# Reading the interface between a minibinder and a redoxin

The starting design is a 65-residue minibinder that lays two strands and a helix against its target, a redoxin from Alphaproteobacteria. All structures and binding effects described here are computed, not measured in a laboratory.

Target sequence: MKLRLLPALVAITFLNLTAAAAEPPLAKFAAGEVANFTAHAEPRPLEAIAFQDADGAERSLADFEGQVVLVNLWATWCAPCRHEMPSLDRLAEAIDDPDFSLVAISLDRSGADKAKAFLDEIGVENLDFYIDPTARTGMRLQAFGLPVTILIGRSGRELGRLVGPAEWDSEEAQDLIRAALAGGS

Starting binder: MKIILASIEIDKKNKTVEFDGFEYDDDDPEDVKFAKKTAKKLRKIAKEYEKKGYKVKFVKELFEQ

Modelled complex:
């Protein structure tokens, strides 16, 4: 008489987790004049920054809570920064949405006078004046070369950035901003 | 090393990359710290462009070894 114990059938079910790699939500908008935009797969936290308005009052990104914010870091000594500034002014006019702010922050350590004079000279009409005369916003945002333009979602997290100049009033740039406004991240 | 922020100007036609920038205050420890971080990042970028056959120019004395 052969007594054989029945093996307990331990069915190890391997769930086939076929996760297609998710593309970054804004990656398809990195095209044409904004092809160099690096879209993040997930919104990234930002370090706190402090800057000043035209009256010298302290400002922070908390002042724009709930908005999509395009932060541009520039300086008067930065030739590519100066060359793109008119297109940023036109973008601010073209995106007529109360949930959008364009925040161009001068990093001029010489203070506000040169930066204000430049914006006046080129006839900027649609941008508020902001400056960080310590330039430490550059380090805090991990921006080592100018210009840098950082797209911030409604949660206050970085959706992506573009290093170097762009034509910010292009259809591609406007589509990128409107996609961020629609996505709510 | 004297630069806390740089502009990065790339000429693809002539294969040149030019770094210009704003000098820091030696007496401010935060400026020194930021300049060292900037210098490290810009040297990395310069090396990547040199591997691509670009001539790299620093308008100001930017980096210390």

The binder's first strand runs along a target loop, with Ala6 making backbone hydrogen bonds to the target's Phe144 and Leu146. Binder Leu5 and Phe22 rest against target Trp77. From the binder's helix, Phe34 meets target Gly138 and Met139, while Asp31 forms salt bridges with target Arg109 and Arg136.

Residues numbered above 65 belong to the target, and lower numbers belong to the binder unless stated otherwise. Each variant is made from, and compared with, the best design so far, called the working design.

## The second strand and the helix

Asp20His replaces a second-strand residue that only grazes Trp77. In its presence, predicted binding appears unaffected. The histidine finds no lasting contact, suggesting that this position contributes little, and Asp20 stays.

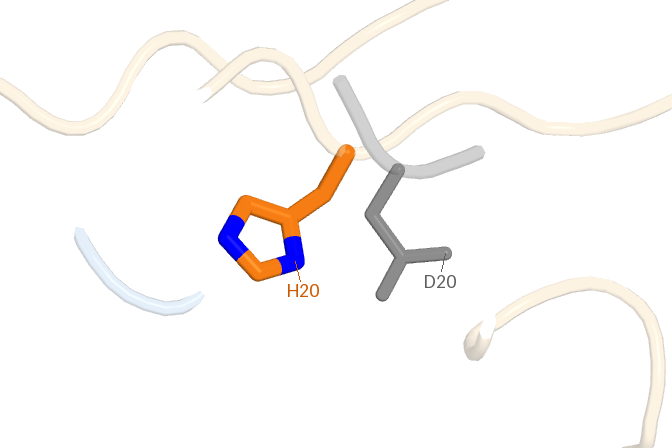
Asp20His, with no target residue near enough to draw; close-ups show old side chains in gray, new ones in orange and target residues in blue. Dashes in these pictures mark polar contacts in a single prediction; the text counts only contacts that most of the models share.

Phe34Tyr adds a hydroxyl to the ring lying against Gly138 and Met139. With this mutation, the binder is expected to bind much more tightly, and the variant becomes the working design. Tyr34 keeps both contacts, reaches Phe144 and hydrogen-bonds to the backbone of Met139 and Ala143, while Leu5 gains Leu146. The hydroxyl probably anchors a ring that already fits.

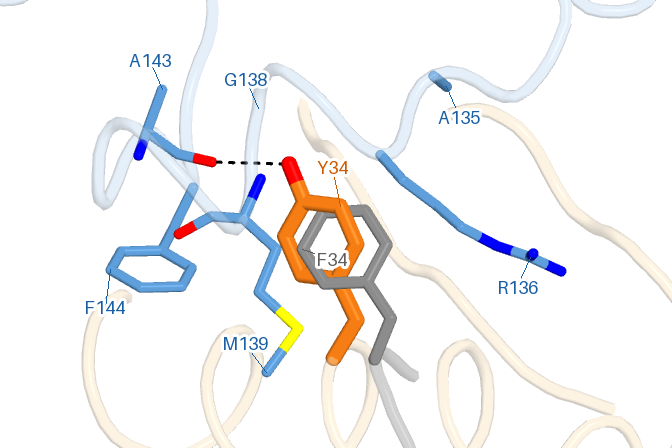
Phe34Tyr beside target Gly138, Met139, Ala143 and Phe144.

Next comes Tyr49Lys, at a helix position that brushes the target's Asn36. The result is a looser predicted binder, so Tyr49 stays. The lysine has no steady partner on the target, but losing so faint a contact hardly explains the decline.

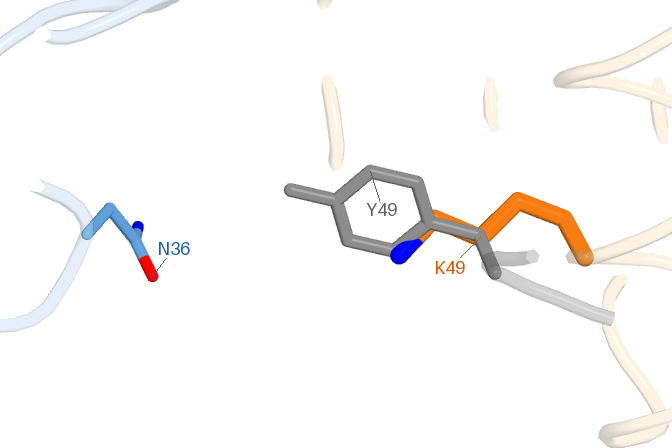
Tyr49Lys near target Asn36.

## The first strand and the helix face beside it

Ser7Ile/Glu9Ile changes two first-strand residues that touch Pro80, with Ser7 also against Cys78. The pair greatly weakens predicted binding and is dropped. No reliable bound arrangement emerges. A branched side chain may crowd the serine's site, though either mutation could be responsible.

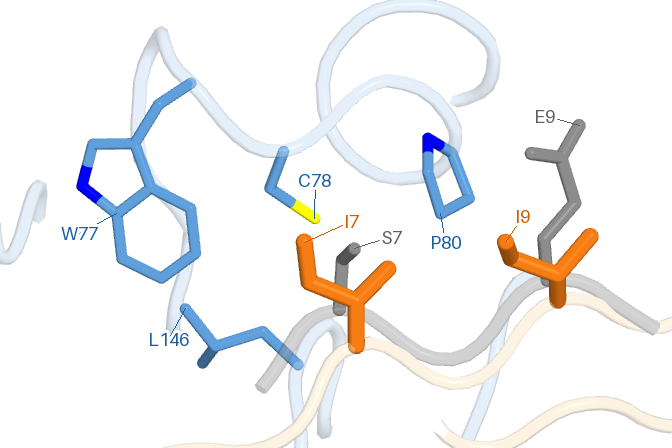
Ser7Ile/Glu9Ile with target Trp77, Cys78, Pro80 and Leu146.

Glu30Gln/Tyr34Gln alters the helix, where Glu30 leans on Arg136 and Tyr34 sits among Gly138, Met139 and Phe144. Introducing the pair sharply lowers modelled affinity, and neither is kept. Gln30 has no stable contact, Gln34 only skims Met139 and Gln142, Leu5 and Lys37 leave Phe144, and Asp31 loses Arg109. Glutamine can hydrogen-bond, but probably cannot replace the ring's broad packing surface.

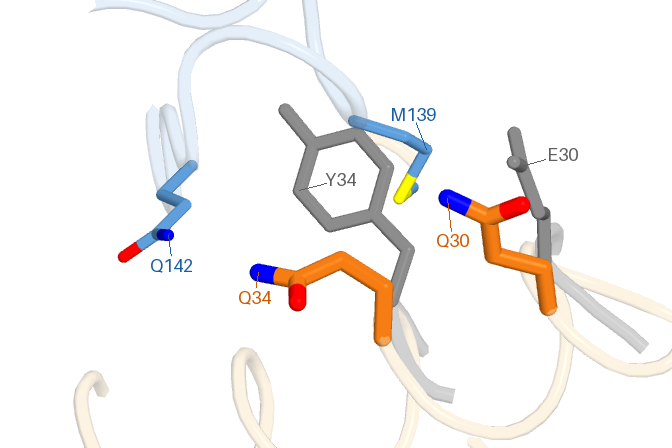
Glu30Gln/Tyr34Gln near target Met139 and Gln142, with the old binder laid onto the new pose.

Leu5Glu/Lys37Arg replaces a leucine nestled among Trp77, Leu107, Phe144 and Leu146, and a lysine lying on Phe144. With both present, computed binding appears greatly diminished, and the variant is discarded. It cannot be placed on the target with confidence. Burying a carboxylate in that hydrophobic patch is a likely cost, although the arginine's effect is not separated.

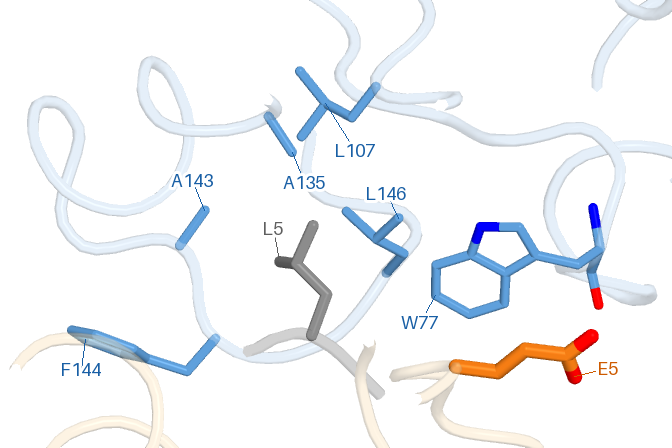
Leu5Glu among target Trp77, Leu107, Phe144 and Leu146, with the variant laid onto the earlier pose.

Ala6Val/Lys37Glu/Thr38Lys changes the alanine whose backbone pairs with Phe144 and Leu146, plus two helix residues touching Phe144. This binder is expected to bind less tightly and is set aside. Val6 touches Gly145 but bonds only to Leu146, Glu37 disengages, and Lys38 remains on Phe144. Leu5 loses Leu107, Phe144 and Leu146, suggesting that the combination seats the strand less well.

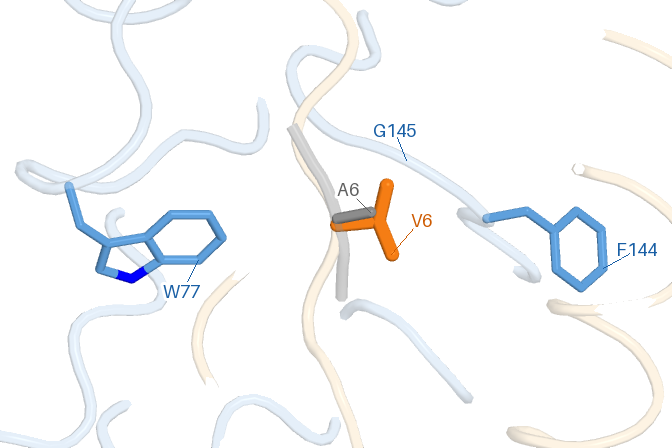
Ala6Val with target Trp77, Phe144 and Gly145.

Tyr34Asn alone removes the ring that packs against Gly138, Met139 and Phe144 and bonds to the target backbone. The result is a far looser predicted binder, so Tyr34 stays. Asn34 holds no steady contact, and Glu30 loses Arg136. A short polar side chain apparently cannot span the gap from the helix to this surface.

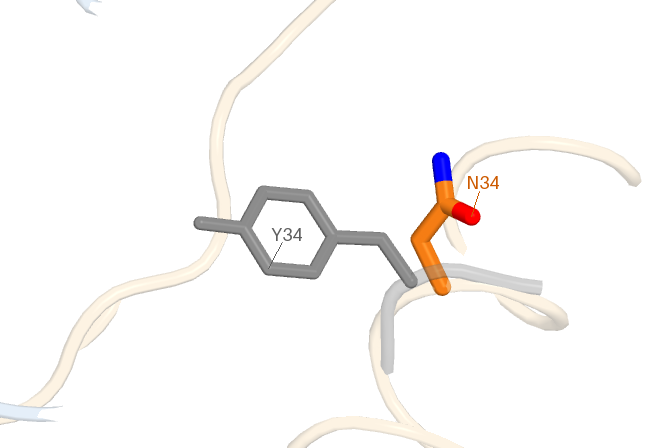
Tyr34Asn, with the old binder laid onto the new pose and no target residue near enough to draw.

Ser7Trp/Lys12His changes the serine against Cys78 and Pro80, and a loop lysine grazing the target's Asn36. The pair severely weakens predicted binding and is not kept. The binder's placement is too uncertain to assign contacts. As with isoleucine, excess bulk at position 7 is a plausible cause, though it is not isolated.

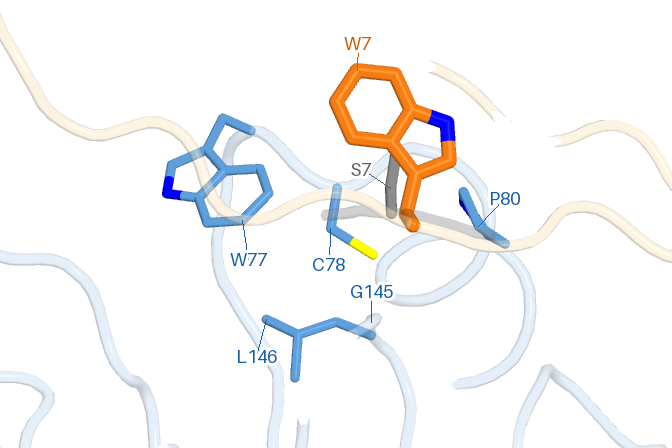
Ser7Trp with target Trp77, Cys78, Pro80 and Leu146.

## Around the target's Met139 and Trp77

Gly21Leu/Asp31Tyr replaces a glycine at the fringe of Trp77 and the aspartate bridging Arg109 and Arg136. Introducing both lowers computed affinity steeply, and the working design stands. Leu21 finds no lasting partner. Tyr31 lies against Arg136 and Met139 and bonds to the Ala135 backbone, and Tyr34 gains a bond to the Gly138 backbone. However, the aspartate's salt bridges are gone, Leu5 loses Phe144 and Leu146, and Ala6 loses its bond to Phe144. These losses may outweigh the gains.

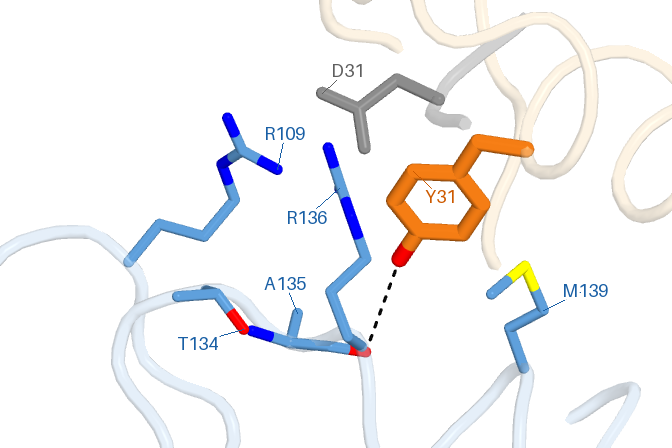
Asp31Tyr with target Arg109, Ala135, Arg136 and Met139.

Ile4Glu/Tyr34Phe changes an isoleucine lightly touching Arg109, Ala135 and Phe144, and removes the hydroxyl bonded to Met139 and Ala143. In the presence of both, modelled binding appears diminished, so neither carries forward. Glu4 makes no stable contact, and Phe34 keeps the ring's packing without its hydrogen bonds. Leu5 and Ala6 also lose Phe144, and Glu30 loses Arg136. This fits a useful role for the hydroxyl, though Glu4 may contribute.

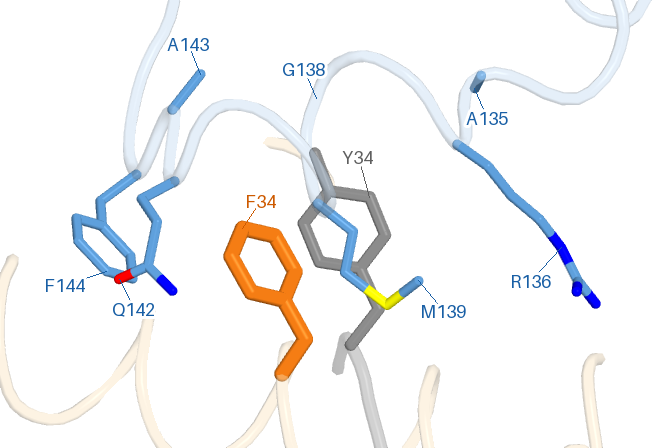
Tyr34Phe beside target Gly138, Met139, Ala143 and Phe144.

Phe22Glu/Tyr34Trp exchanges a ring on Trp77 for an acid and enlarges the ring on Gly138, Met139 and Phe144. With this pair, the binder is expected to bind more tightly, and both enter the working design. Glu22 still touches Trp77, while Trp34 spreads across Met139, Gln142, Ala143 and Phe144 without tyrosine's hydrogen bonds. Leu5 loses Phe144 and Leu146, and Ala6 its bond to Phe144. The larger ring might compensate, but the contacts do not clearly explain the gain or assign it to either mutation.

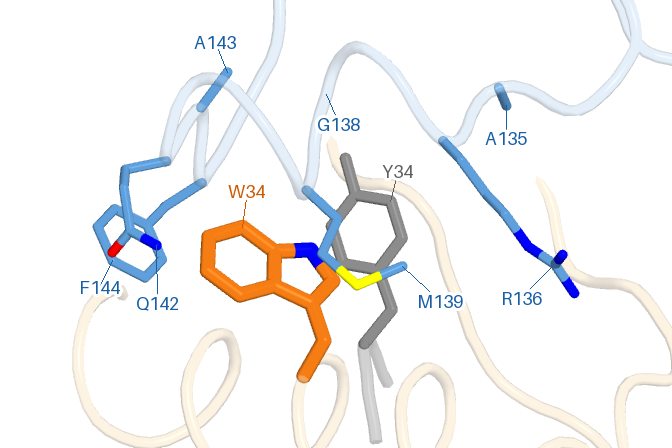
Tyr34Trp beside target Met139, Gln142, Ala143 and Phe144.

The next variant, Glu22Leu/Tyr49Glu, changes the new glutamate on Trp77 and the tyrosine brushing the target's Asn36. It is predicted to be a much looser binder and is dropped. Leu22 touches Trp77 and Arg109, Glu49 has no steady contact, and the binder shifts. Leu5 trades Trp77 for Ala143, Phe144 and Leu146, Tyr24 stops packing against Arg109, and Trp34 leaves Gln142. The added hydrophobic contacts seem to come at the expense of the overall fit.

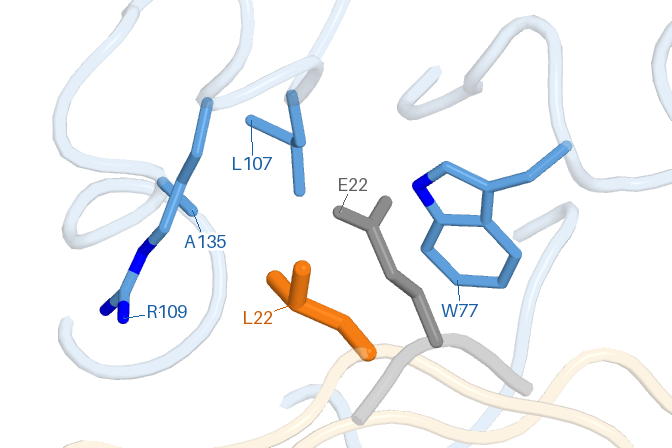
Glu22Leu with target Trp77, Leu107, Arg109 and Ala135.

Asp31Met/Trp34Tyr replaces the aspartate paired with Arg136 and the tryptophan covering Met139 and Gln142 through Phe144. The pair improves predicted binding and joins Glu22 in the working design. Met31 lies along Arg136 and Met139, while Tyr34 packs against Gly138, Met139, Ala143 and Phe144 and bonds to the Ala143 backbone. Flexible nonpolar packing may substitute for the salt bridge, but the restored tyrosine could also account for the gain.

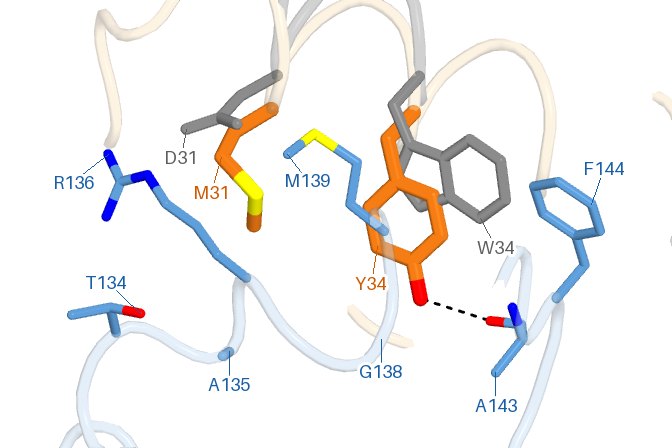
Asp31Met/Trp34Tyr with target Arg136, Gly138, Met139, Ala143 and Phe144.

## The strands beside the target's Trp77 and Pro80

Ile8Val/Glu9Asp/Tyr24Phe trims three side chains. Ile8 touches Gly145 and pairs with the Leu146 backbone, Glu9 touches Pro80, and Tyr24 both packs against and hydrogen-bonds to Arg109. Introducing the trio raises modelled affinity, and all three are carried forward. Val8 keeps the old contacts and adds Val163, Asp9 stays on Pro80, and Phe24 gives up the hydrogen bond but touches both Trp77 and Arg109. Asp28 also gains packing against Arg136. Together, the smaller side chains may let the strands settle more snugly.

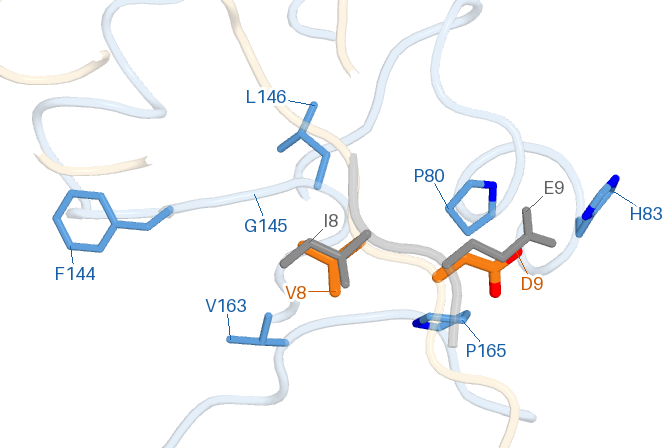
Ile8Val/Glu9Asp with target Pro80, Gly145, Leu146 and Val163.

Ser7Gly/Glu22Tyr removes the side chain against Cys78 and Pro80 and replaces the acid on Trp77 with a ring. With both present, predicted binding appears strongly diminished, and neither is kept. Gly7 only grazes Trp77 and Leu146. Tyr22 touches Trp77, but Phe24 loses it and Val8 loses Val163. Glycine may loosen the strand, or the new ring may compete with Phe24.

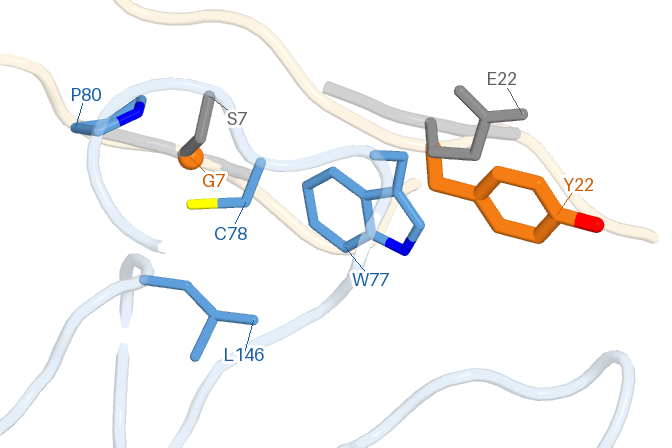
Ser7Gly/Glu22Tyr with target Trp77, Cys78, Pro80 and Leu146.

Ser7Lys/Lys12Arg/Glu22Gln alters the same contacts with Cys78, Pro80 and Trp77, plus a lysine bonded to the backbone of the target's Glu33. This binder is expected to bind less tightly and is set aside. Lys7 touches Trp77 and Cys78 but not Pro80, Arg12 bonds to the backbone of the target's Gly32 instead, and Gln22 stays on Trp77. Position 7 again may fit serine better, though the three effects cannot be separated.

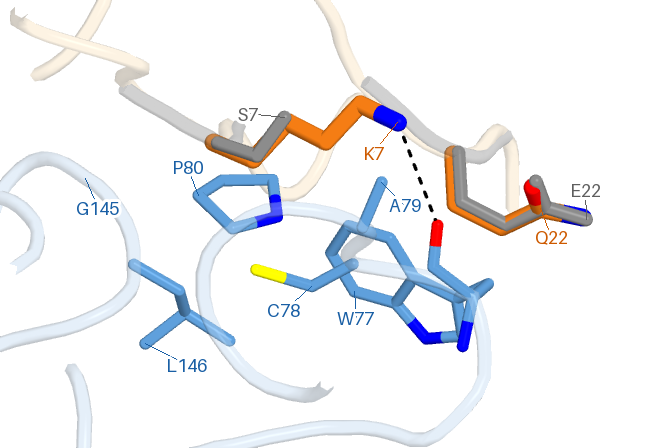
Ser7Lys/Glu22Gln with target Trp77, Cys78, Ala79 and Pro80.

Phe24Asp/Glu30Met/Lys41Asp replaces the ring on Trp77 and Arg109, a glutamate on Met139 and a lysine on Phe144. The result is a far looser predicted binder, and the working design stands. Asp24 forms a salt bridge with Arg109, while Met30 and Asp41 keep their predecessors' partners. Leu5 and Ala6 regain Phe144 and Glu22 bonds to Trp77, but Tyr34 and Lys37 leave Phe144, and Asp28 stops packing against Arg136. The new interactions probably cannot repay the lost aromatic packing.

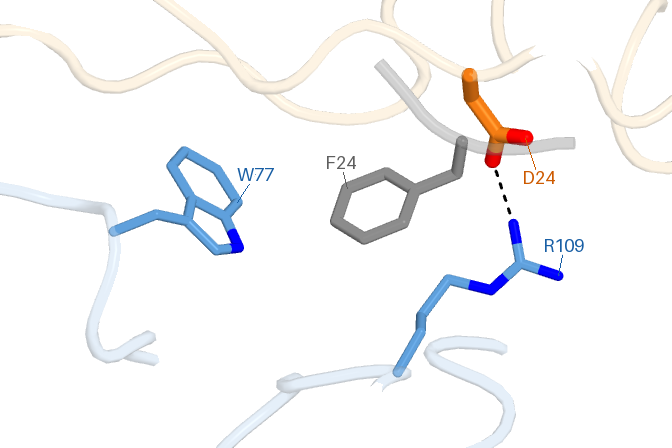
Phe24Asp with target Trp77 and Arg109.

## The whole interface

The best design carries Ile8Val/Glu9Asp/Phe22Glu/Tyr24Phe/Asp31Met/Phe34Tyr. It is predicted to bind far better than the starting design, and its interface is modelled with confidence.

Final binder: MKIILASVDIDKKNKTVEFDGEEFDDDDPEMVKYAKKTAKKLRKIAKEYEKKGYKVKFVKELFEQ

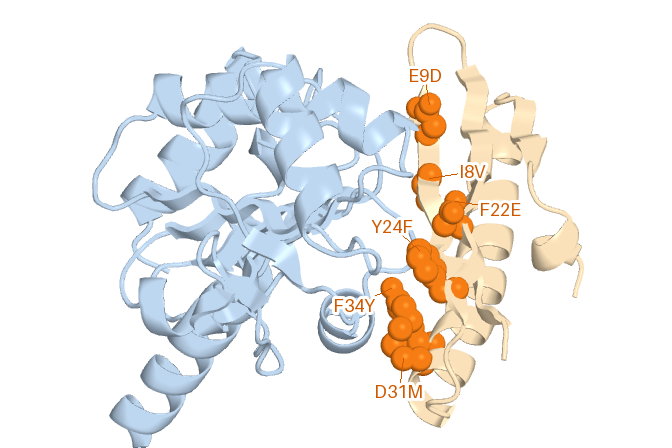
The final complex, with the target in pale blue, the binder in pale orange and side chains that differ from the start as orange spheres.

On the binder's helix, the predictions favor an aromatic residue at position 34, against the target's Met139 and Phe144. Single mutations support tyrosine over both phenylalanine and asparagine, probably because it combines packing with hydrogen bonding to the target backbone. Methionine is accommodated at 31 beside Arg136 and Met139, while Lys37, Thr38 and Lys41 gather around Phe144. In the preceding loop, Asp26 pairs with Arg109 and Arg136, and Asp28 with Arg136.

Along the strands, the evidence comes mostly from combined mutations and is less certain. The predictions favor backbone pairing from positions 6 and 8 to Leu146, a hydrophobic leucine at 5, a small serine at 7 and compact residues at 8 and 9. Beside Trp77, they favor phenylalanine at 24 and accept glutamate at 22.

They disfavor polar amides in place of the ring at 34, acids at 5 or 24, and either bulk or glycine at 7. Replacing Tyr49 with a charged residue also fares poorly, even though that position hardly reaches the target.